The target was dTDP-4-dehydrorhamnose 3,5-epimerase from Xanthomonas, an enzyme of rhamnose biosynthesis.

Target sequence: MIFHPTPLAGAFVIEPEQHGDARGWFARVFCTQEMAQAGLVDQFVQVNNSFNAHAGTLRGMHYQLPPAAEVKIVRCIRGALWDAIVDLRPDSPTYLQWYGTELTADNRLALYVPRGFAHGFITLQPQTEAFYFASAMYTPQAERGLRWNDPRLGVQWPLEPQLVSDKDAAWPDFDEQQHGIPTHAGLTQRERP

Starting binder, an 83-residue minibinder: MEVSFTQAEVEAVVDAEPEEGLQLFLRILGQRIAEDGDPDSDDENIEELAELPYAYARYYPEIQVTEEDLRADLREYLAEARR

Predicted complex (target, then binder):
């Protein structure tokens, strides 16, 4: 895998190394050894798949509070989506900056999203499937969000959302004193109590 | 240092009333520093790790604490865990 730095500190675009012939191609899309050699989190406890029937479906922007803070690796396995991240780490050189990229079935790119980022996406095609790894369990009581169109975040979405859940439309306005998340690499999931 | 939580510990913190959850978060961190930390690094570990329960606490406007207050609390829980 090739790890391309983004403008946001510690966030990467992951490019699979494709091996092909007349039948098609093969690429490794996750490897604990390659992640560790790159200095990235290599332990993931959930892999999730979502289906989105319509283009312009927006989900986000989400994060989980400590102690349930998570790293995500996000792919698109069918169709196309535009993935957005915002750095919520007050001590980061890229604090409150955003980055967006296209993840598609055809480009096979993934986005590595560190702890302390808000994450969301908008679908660019109908019949789009997001596929993502999480380093912490989904913990509904720890889930928090920021509104996709919050002017303080300034995310430049490539199209107007056609479908947003009531929950995602109703996140509070960003508050610098409330919404900061530390950058610690020190939180992991125990296998057993 | 790195610290780990079980899913049961994570749920116990986030399902509790916010002030109770905060104290439980600090107690678990104190136990992890005692179990896995280098005692020569206690001050560094407390400084680094107290930021996590501080991020938790400041999400709740009803909780009025400073990061320094949480470092002091974490130091007390660490001492308790070592007794």
């Amino acid at each position: 895998m090739i790890f391309h730095p983004t403008p946001l500190a510690g966030a990467f675009v992951i490019e699979p190394e494709q091996h092909g012939d007349a039948r098609g191609w093969f690429a490794r899309v996750f490897c604990t050894q390659e992640m560790a050699q790159a200095g990235l989190v290599d332990q993931f406890v959930q892999v999730n798949n979502s289906f989105n029937a319509h283009a312009g479906t927006l989900r986000g922007m989400h994060y989980q509070l400590p102690p349930a803070a998570e790293v995500k690796i996000v792919r698109c396995i069918r169709g196309a989506l535009w993935d957005a991240i915002v750095d919520l780490r007050p001590d980061s050189p890229t604090y409150l900056q955003w980055y967006g990229t296209e993840l598609t079935a055809d480009n096979r790119l993934a986005l590595y999203v560190p702890r302390g980022f808000a994450h969301g996406f908008i679908t660019l095609q109908p019949q789009t499937e997001a596929f993502y790894f999480a380093s912490a369990m989904y913990t509904p009581q720890a889930e928090r969000g920021l509104r996709w169109n919050d002017p303080r975040l300034g995310v430049q979405w490539p199209l107007e959302p056609q479908l947003v859940s009531d929950k995602d439309a109703a996140w509070p306005d960003f508050d610098e004193q409330q919404h900061g998340i530390p950058t610690h690499a020190g939180l992991t999931q125990r296998e057993r109590p | 240092m790195e610290v780990s939580f079980t899913q049961a510990e994570v749920e116990a913190v986030v399902d509790a009333e916010p002030e109770e959850g905060l104290q439980l978060f600090l107690r678990i961190l104190g136990q992890r520093i005692a179990e896995d930390g280098d005692p020569d690094s206690d001050d560094e570990n407390i400084e680094e790790l107290a930021e996590l329960p501080y991020a938790y606490a400041r999400y709740y406007p009803e909780i009025q604490v400073t990061e320094e207050d949480l470092r002091a609390d974490l130091r007390e829980y660490l001492a308790e865990a070592r007794r």

The site, mostly loops, took in target residues L65 to A68, M137 to R144, and the C-terminal stretch from about Q178 to P193. The binder's N-terminal strand paired with that stretch, and its three helices covered the neighbouring surface. All structures and binding outcomes here were computed, not measured in a laboratory. Each trial was compared with the parent, the best design up to that point.

## Trial 1: V10I

With V10I, the complex was predicted to be more tightly bound. Binder V10, in the first helix, had rested on target P67 and A68. Isoleucine kept both and also reached Q189, suggesting that its extra carbon filled spare room. The mutation was carried forward.

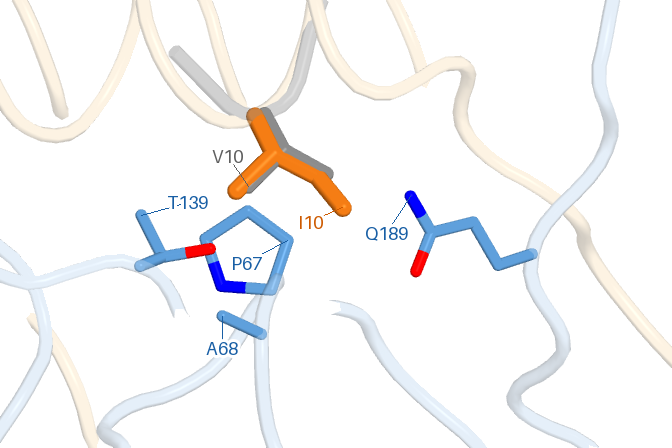
V10I beside target P67, A68, T139 and Q189, with the old side chain gray, the new one orange and target residues blue. Only one of the repeated predictions is pictured each time, with dashes for its possible hydrogen bonds; the text follows the consensus of the predictions, so the two can differ.

## Trial 2: F5Y

As for F5Y, predicted binding suffered badly, and the parent was kept. F5, on the binder's strand, had packed against target P67 and L187 while its backbone hydrogen-bonded to T188 and R190. Tyrosine retained only P67, and binder V3 lost its backbone pairing too. The added hydroxyl probably did not fit this snug, nonpolar spot.

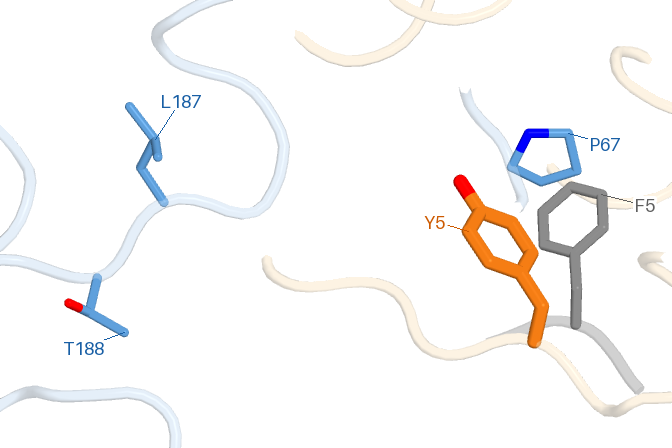
F5Y with target P67, L187 and T188.

## Trial 3: V3P

Introducing V3P would probably compromise binding, so the parent stood. Binder V3 had paired through its backbone with target G186 and T188. Proline still touched L187 and bonded to T188, but the bond to G186 disappeared, as might be expected of a residue with no amide hydrogen to donate.

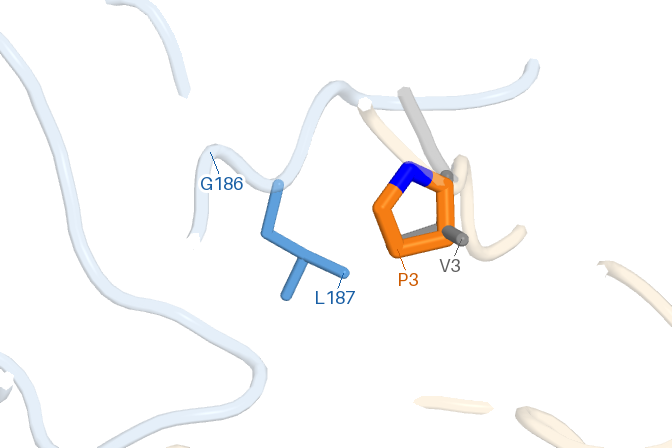
V3P with target G186 and L187.

## Trial 4: F5H

With F5H, the modelled complex seemed far more loosely bound, and the mutation was dropped. The variant could not be placed reliably, so its contacts were unknown. Histidine, smaller and more polar than phenylalanine, was presumably a poor partner for target P67 and L187.

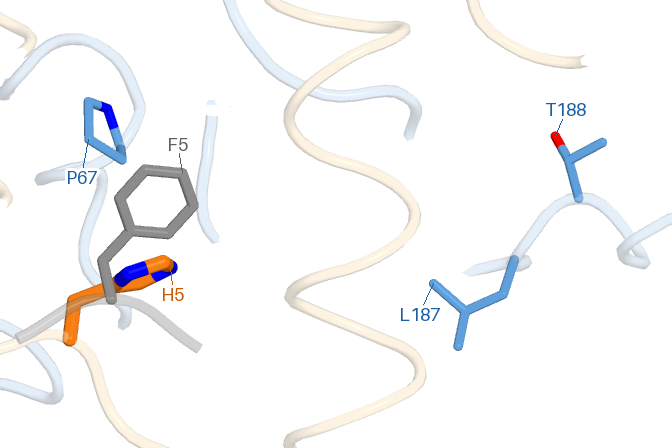
F5H with target P67, L187 and T188.

## Trial 5: E2K+R32F

For E2K+R32F, computed binding fell sharply, and neither mutation was kept. Binder K2 lay against target G186 just as E2 had. R32, in the second helix, had packed on target R190 despite their like charges, whereas phenylalanine only grazed it. Removing that apparent repulsion did not rescue the pair, and the loss could not be assigned to either mutation.

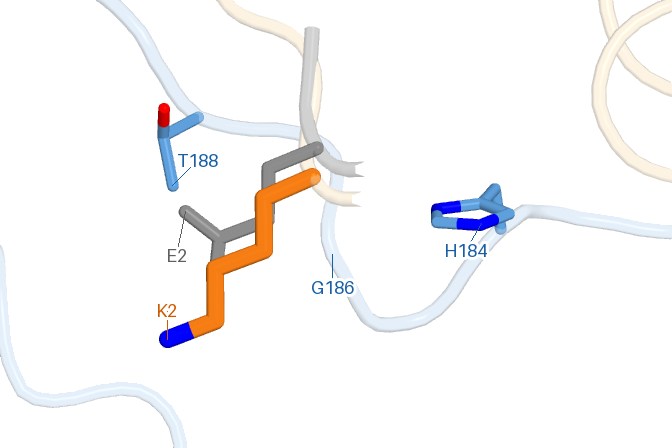
E2K with target H184, G186 and T188.

## Trial 6: E48D

Making E48D would probably leave binding about the same, and the parent stayed. Binder E48, in the third helix, had leaned on target H184. The shorter aspartate kept the charge but scarcely reached the histidine, which suggested that this contact contributed little.

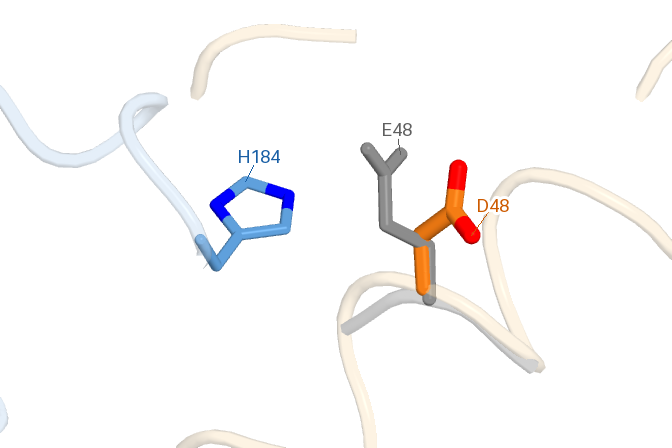
E48D with target H184.

## Trial 7: V14M

With V14M, the complex was predicted to hold together more tightly, and this became the parent. Methionine, in the binder's first helix, packed on target Q141 and A142 as valine had. New hydrogen bonds linked binder D15 to Q141 and binder S4 to T188. The longer, flexible side chain may have seated the helix better, though its own partners did not explain the gain.

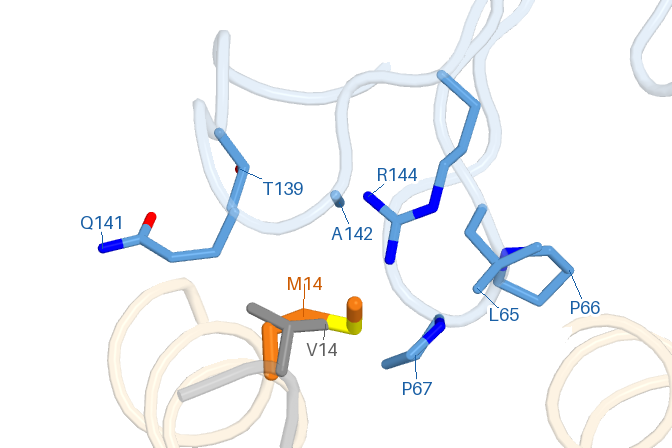
V14M with target L65, P66, P67, T139, Q141, A142 and R144.

## Trial 8: V13I

In the case of V13I, predicted binding was essentially unaffected, and valine stayed. Both side chains packed on target P67 from the binder's first helix. Unlike at position 10, the extra carbon found no new partner.

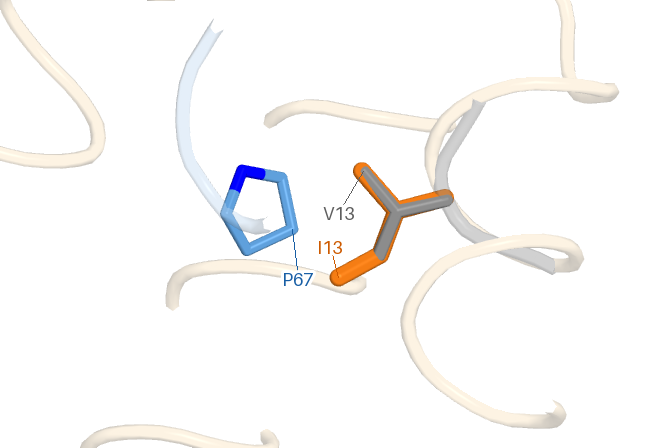
V13I with target P67.

## Trial 9: Q7Y

Substituting Q7Y would probably weaken binding severely, so it was set aside. Q7, at the start of the binder's first helix, had packed on target M137 and hydrogen-bonded to T139 and Q189. Tyrosine preserved only the packing. Its rigid ring apparently could not put a polar group where the glutamine amide had been.

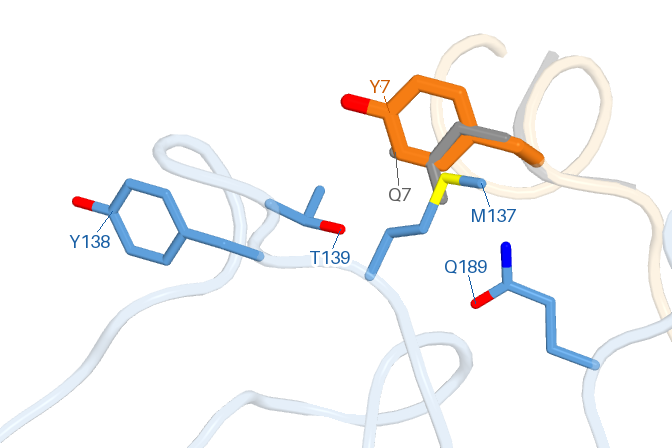
Q7Y with target M137, Y138, T139 and Q189.

## Trial 10: Q7I

With Q7I, the predicted complex was much looser, and the parent was retained. No dependable binding arrangement emerged. Isoleucine's side chain cannot hydrogen-bond to target T139 or Q189, a plausible cause that agreed with the tyrosine result.

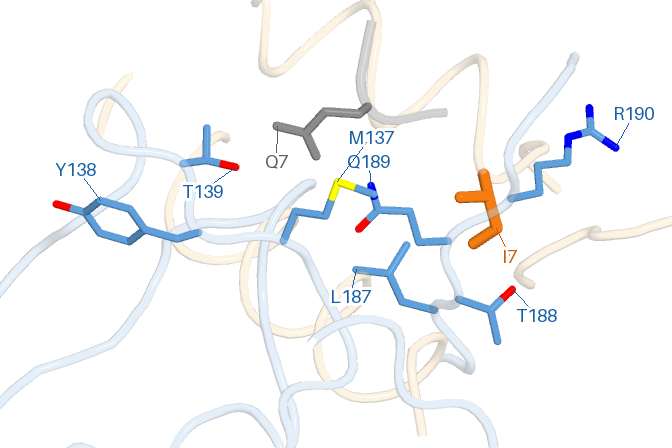
Q7I laid onto the parent's pose, with target M137, T139, Q189 and their neighbours.

## Trial 11: A55M

As for A55M, modelled binding suffered heavily, and alanine was kept. A55, in the binder's third helix, had nestled against target P66, I181 and P182. Methionine kept P66 but otherwise met L88, P90 and G116. The binder moved, and its V3 lost backbone pairing with G186 and T188. The side chain was probably too large for the original space.

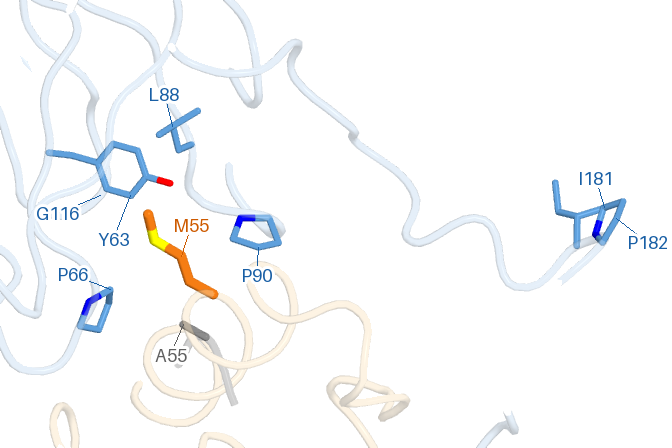
A55M with target P66, L88, P90, G116, I181 and P182.

## Trial 12: E48Q

Introducing E48Q would probably leave binding largely untouched, and it was not adopted. In this parent, binder E48 rested on target A185, and glutamine did likewise. The negative charge therefore appeared dispensable.

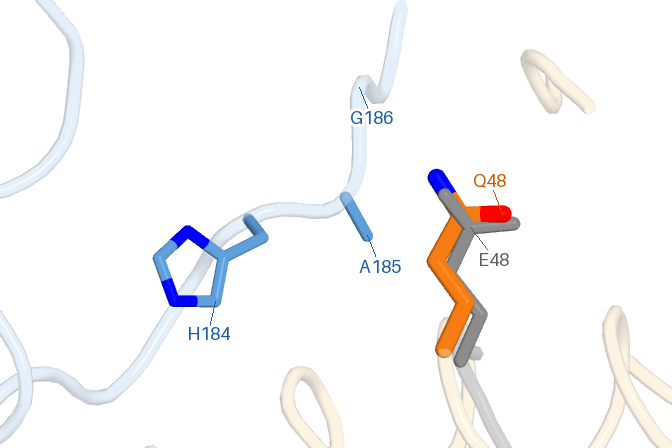
E48Q with target H184, A185 and G186.

## Trial 13: F5Y

With F5Y, now on the parent carrying V14M, the complex was predicted to be far more loosely bound, and phenylalanine stayed. Tyrosine again held only target P67, giving up L187 and the backbone bonds to T188 and R190, while binder V3 also came unpaired. The gain at position 14 evidently could not offset a disrupted strand.

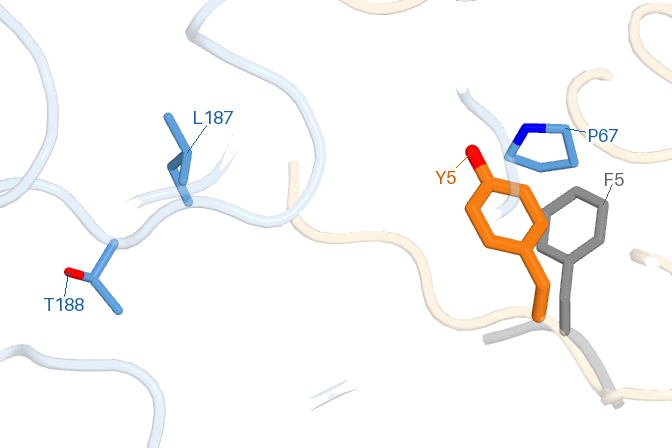
F5Y with target P67, L187 and T188.

## Trial 14: E51K+P53A

For E51K+P53A, predicted binding improved, and both mutations were carried forward. Binder E51 had packed on target P182 and bonded to the H184 backbone, but sat near the like-charged D91. Lysine only brushed T183 and H184. Position 53 made no lasting target contact with either residue, while binder Y60 gained packing on target L65. Relief of charge repulsion or a more regular third helix could have helped, but neither mutation was tested alone.

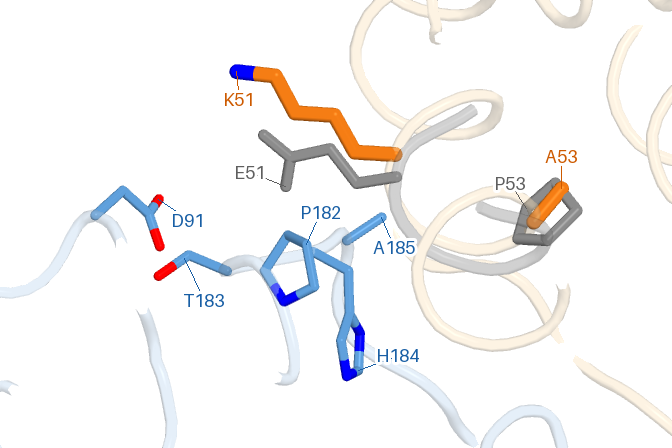
E51K+P53A with target D91, P182, T183, H184 and A185.

## Trial 15: R58I

Making R58I would probably compromise binding, so arginine remained. R58, in the binder's third helix, had hydrogen-bonded to the backbone of target E176 and packed on G180 and P182. Isoleucine only skimmed this loop, apparently lacking both the reach and the hydrogen-bond donors to engage it.

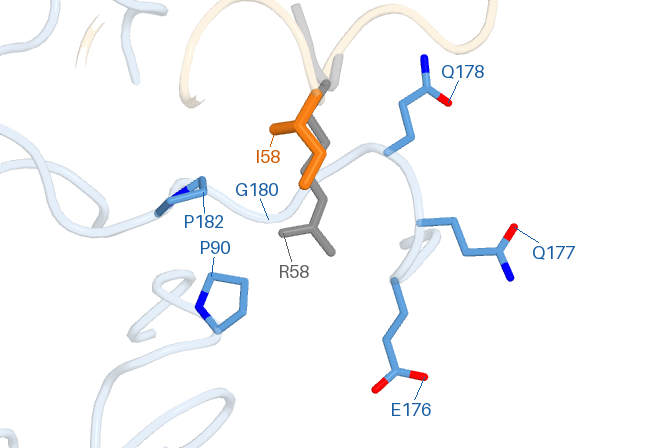
R58I with target E176, Q177, Q178, G180 and P182.

## Trial 16: Q7L

With Q7L, the computed complex seemed much more weakly bound, and the parent stood. Leucine, close to glutamine in size, still packed on target M137 but lost the hydrogen bonds to T139 and Q189. This pointed to the missing amide, more than bulk, as the problem at binder position 7.

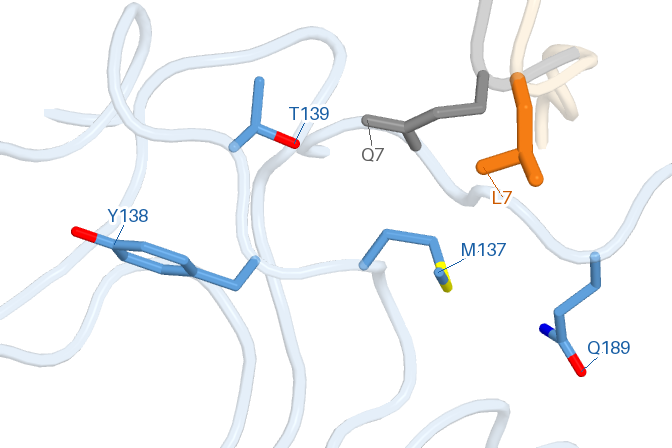
Q7L with target M137, Y138, T139 and Q189.

## Trial 17: Q7W+E48W

In the case of Q7W+E48W, predicted binding dropped steeply, and both were discarded. Binder W7 lay on target M137 and T139 without glutamine's hydrogen bonds. W48 packed on H184, where glutamate had only grazed A185. The earlier single mutations made position 7 the likelier cause, although this pair could not establish that.

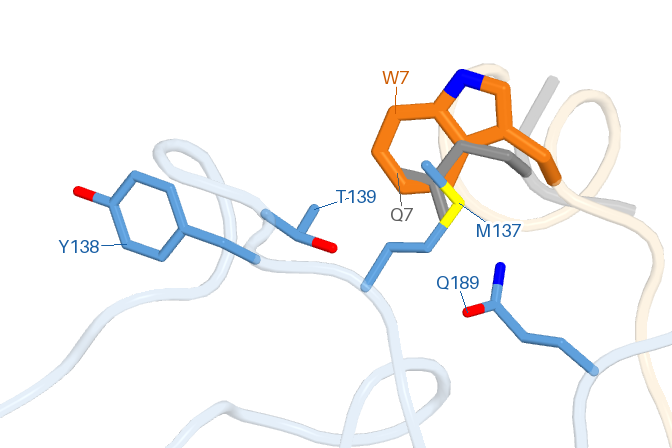
Q7W with target M137, Y138, T139 and Q189.

## Trial 18: R32F+R58L

Combining R32F+R58L would probably impair binding greatly, and the parent was kept. The binder's arginines had engaged target R190 and the E176 to P182 loop, respectively, and neither replacement held a stable contact. The binder shifted, separating its V3 from G186 and its F5 from L187. Either mutation, or both, could have been responsible.

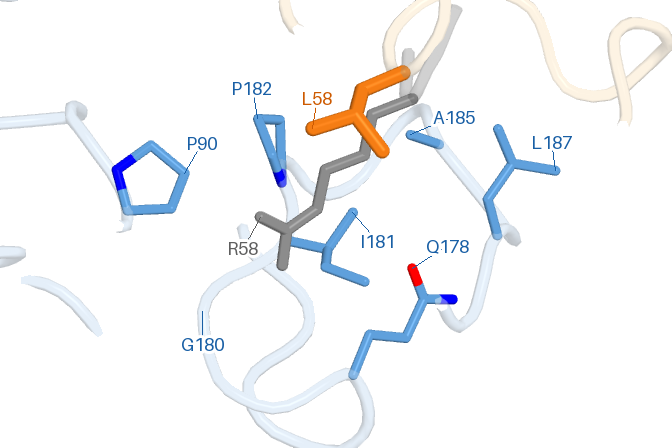
R58L with target P90, Q178, G180, I181 and P182.

## The final design

The best design was the one from trial 14, carrying V10I+V14M+E51K+P53A. It was predicted to bind far better than the start, with a confidently modelled interface.

Final sequence: MEVSFTQAEIEAVMDAEPEEGLQLFLRILGQRIAEDGDPDSDDENIEELAKLAYAYARYYPEIQVTEEDLRADLREYLAEARR

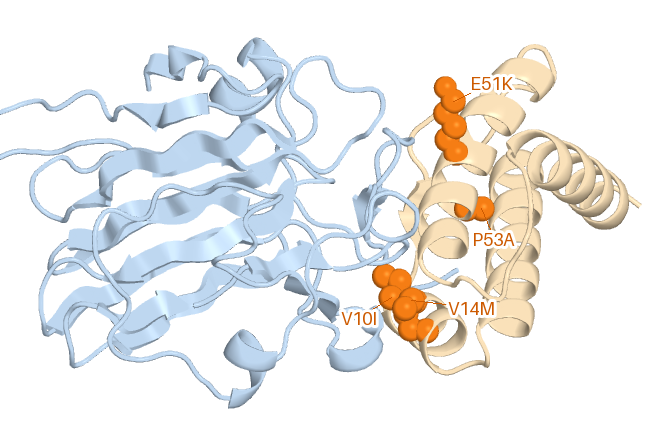
The final complex, with the target pale blue, the binder pale orange and side chains that differ from the start as orange spheres.

## What the target wanted

The predictions favored an intact binder strand paired with target G186, T188 and R190, with a backbone donor at position 3 and phenylalanine at 5 against P67 and L187. They favored glutamine at 7 for bonding to T139 and Q189, isoleucine at 10 over P67 and A68, and methionine at 14 beside L65, Q141 and A142. In the third helix they preferred a small residue at 55, arginine at 58, and K51 with A53 as a pair. Binder F25, L52, Y59 and Y60 also lined the interface but were never varied, while positions 13 and 48 tolerated conservative changes.

The predictions argued against proline at 3, polar rings at 5, hydrophobic or aromatic replacements at 7, bulk at 55 and a shorter nonpolar side chain at 58. R32F also warranted caution, since both pairs containing it were predicted to bind far worse, though it was never tried alone.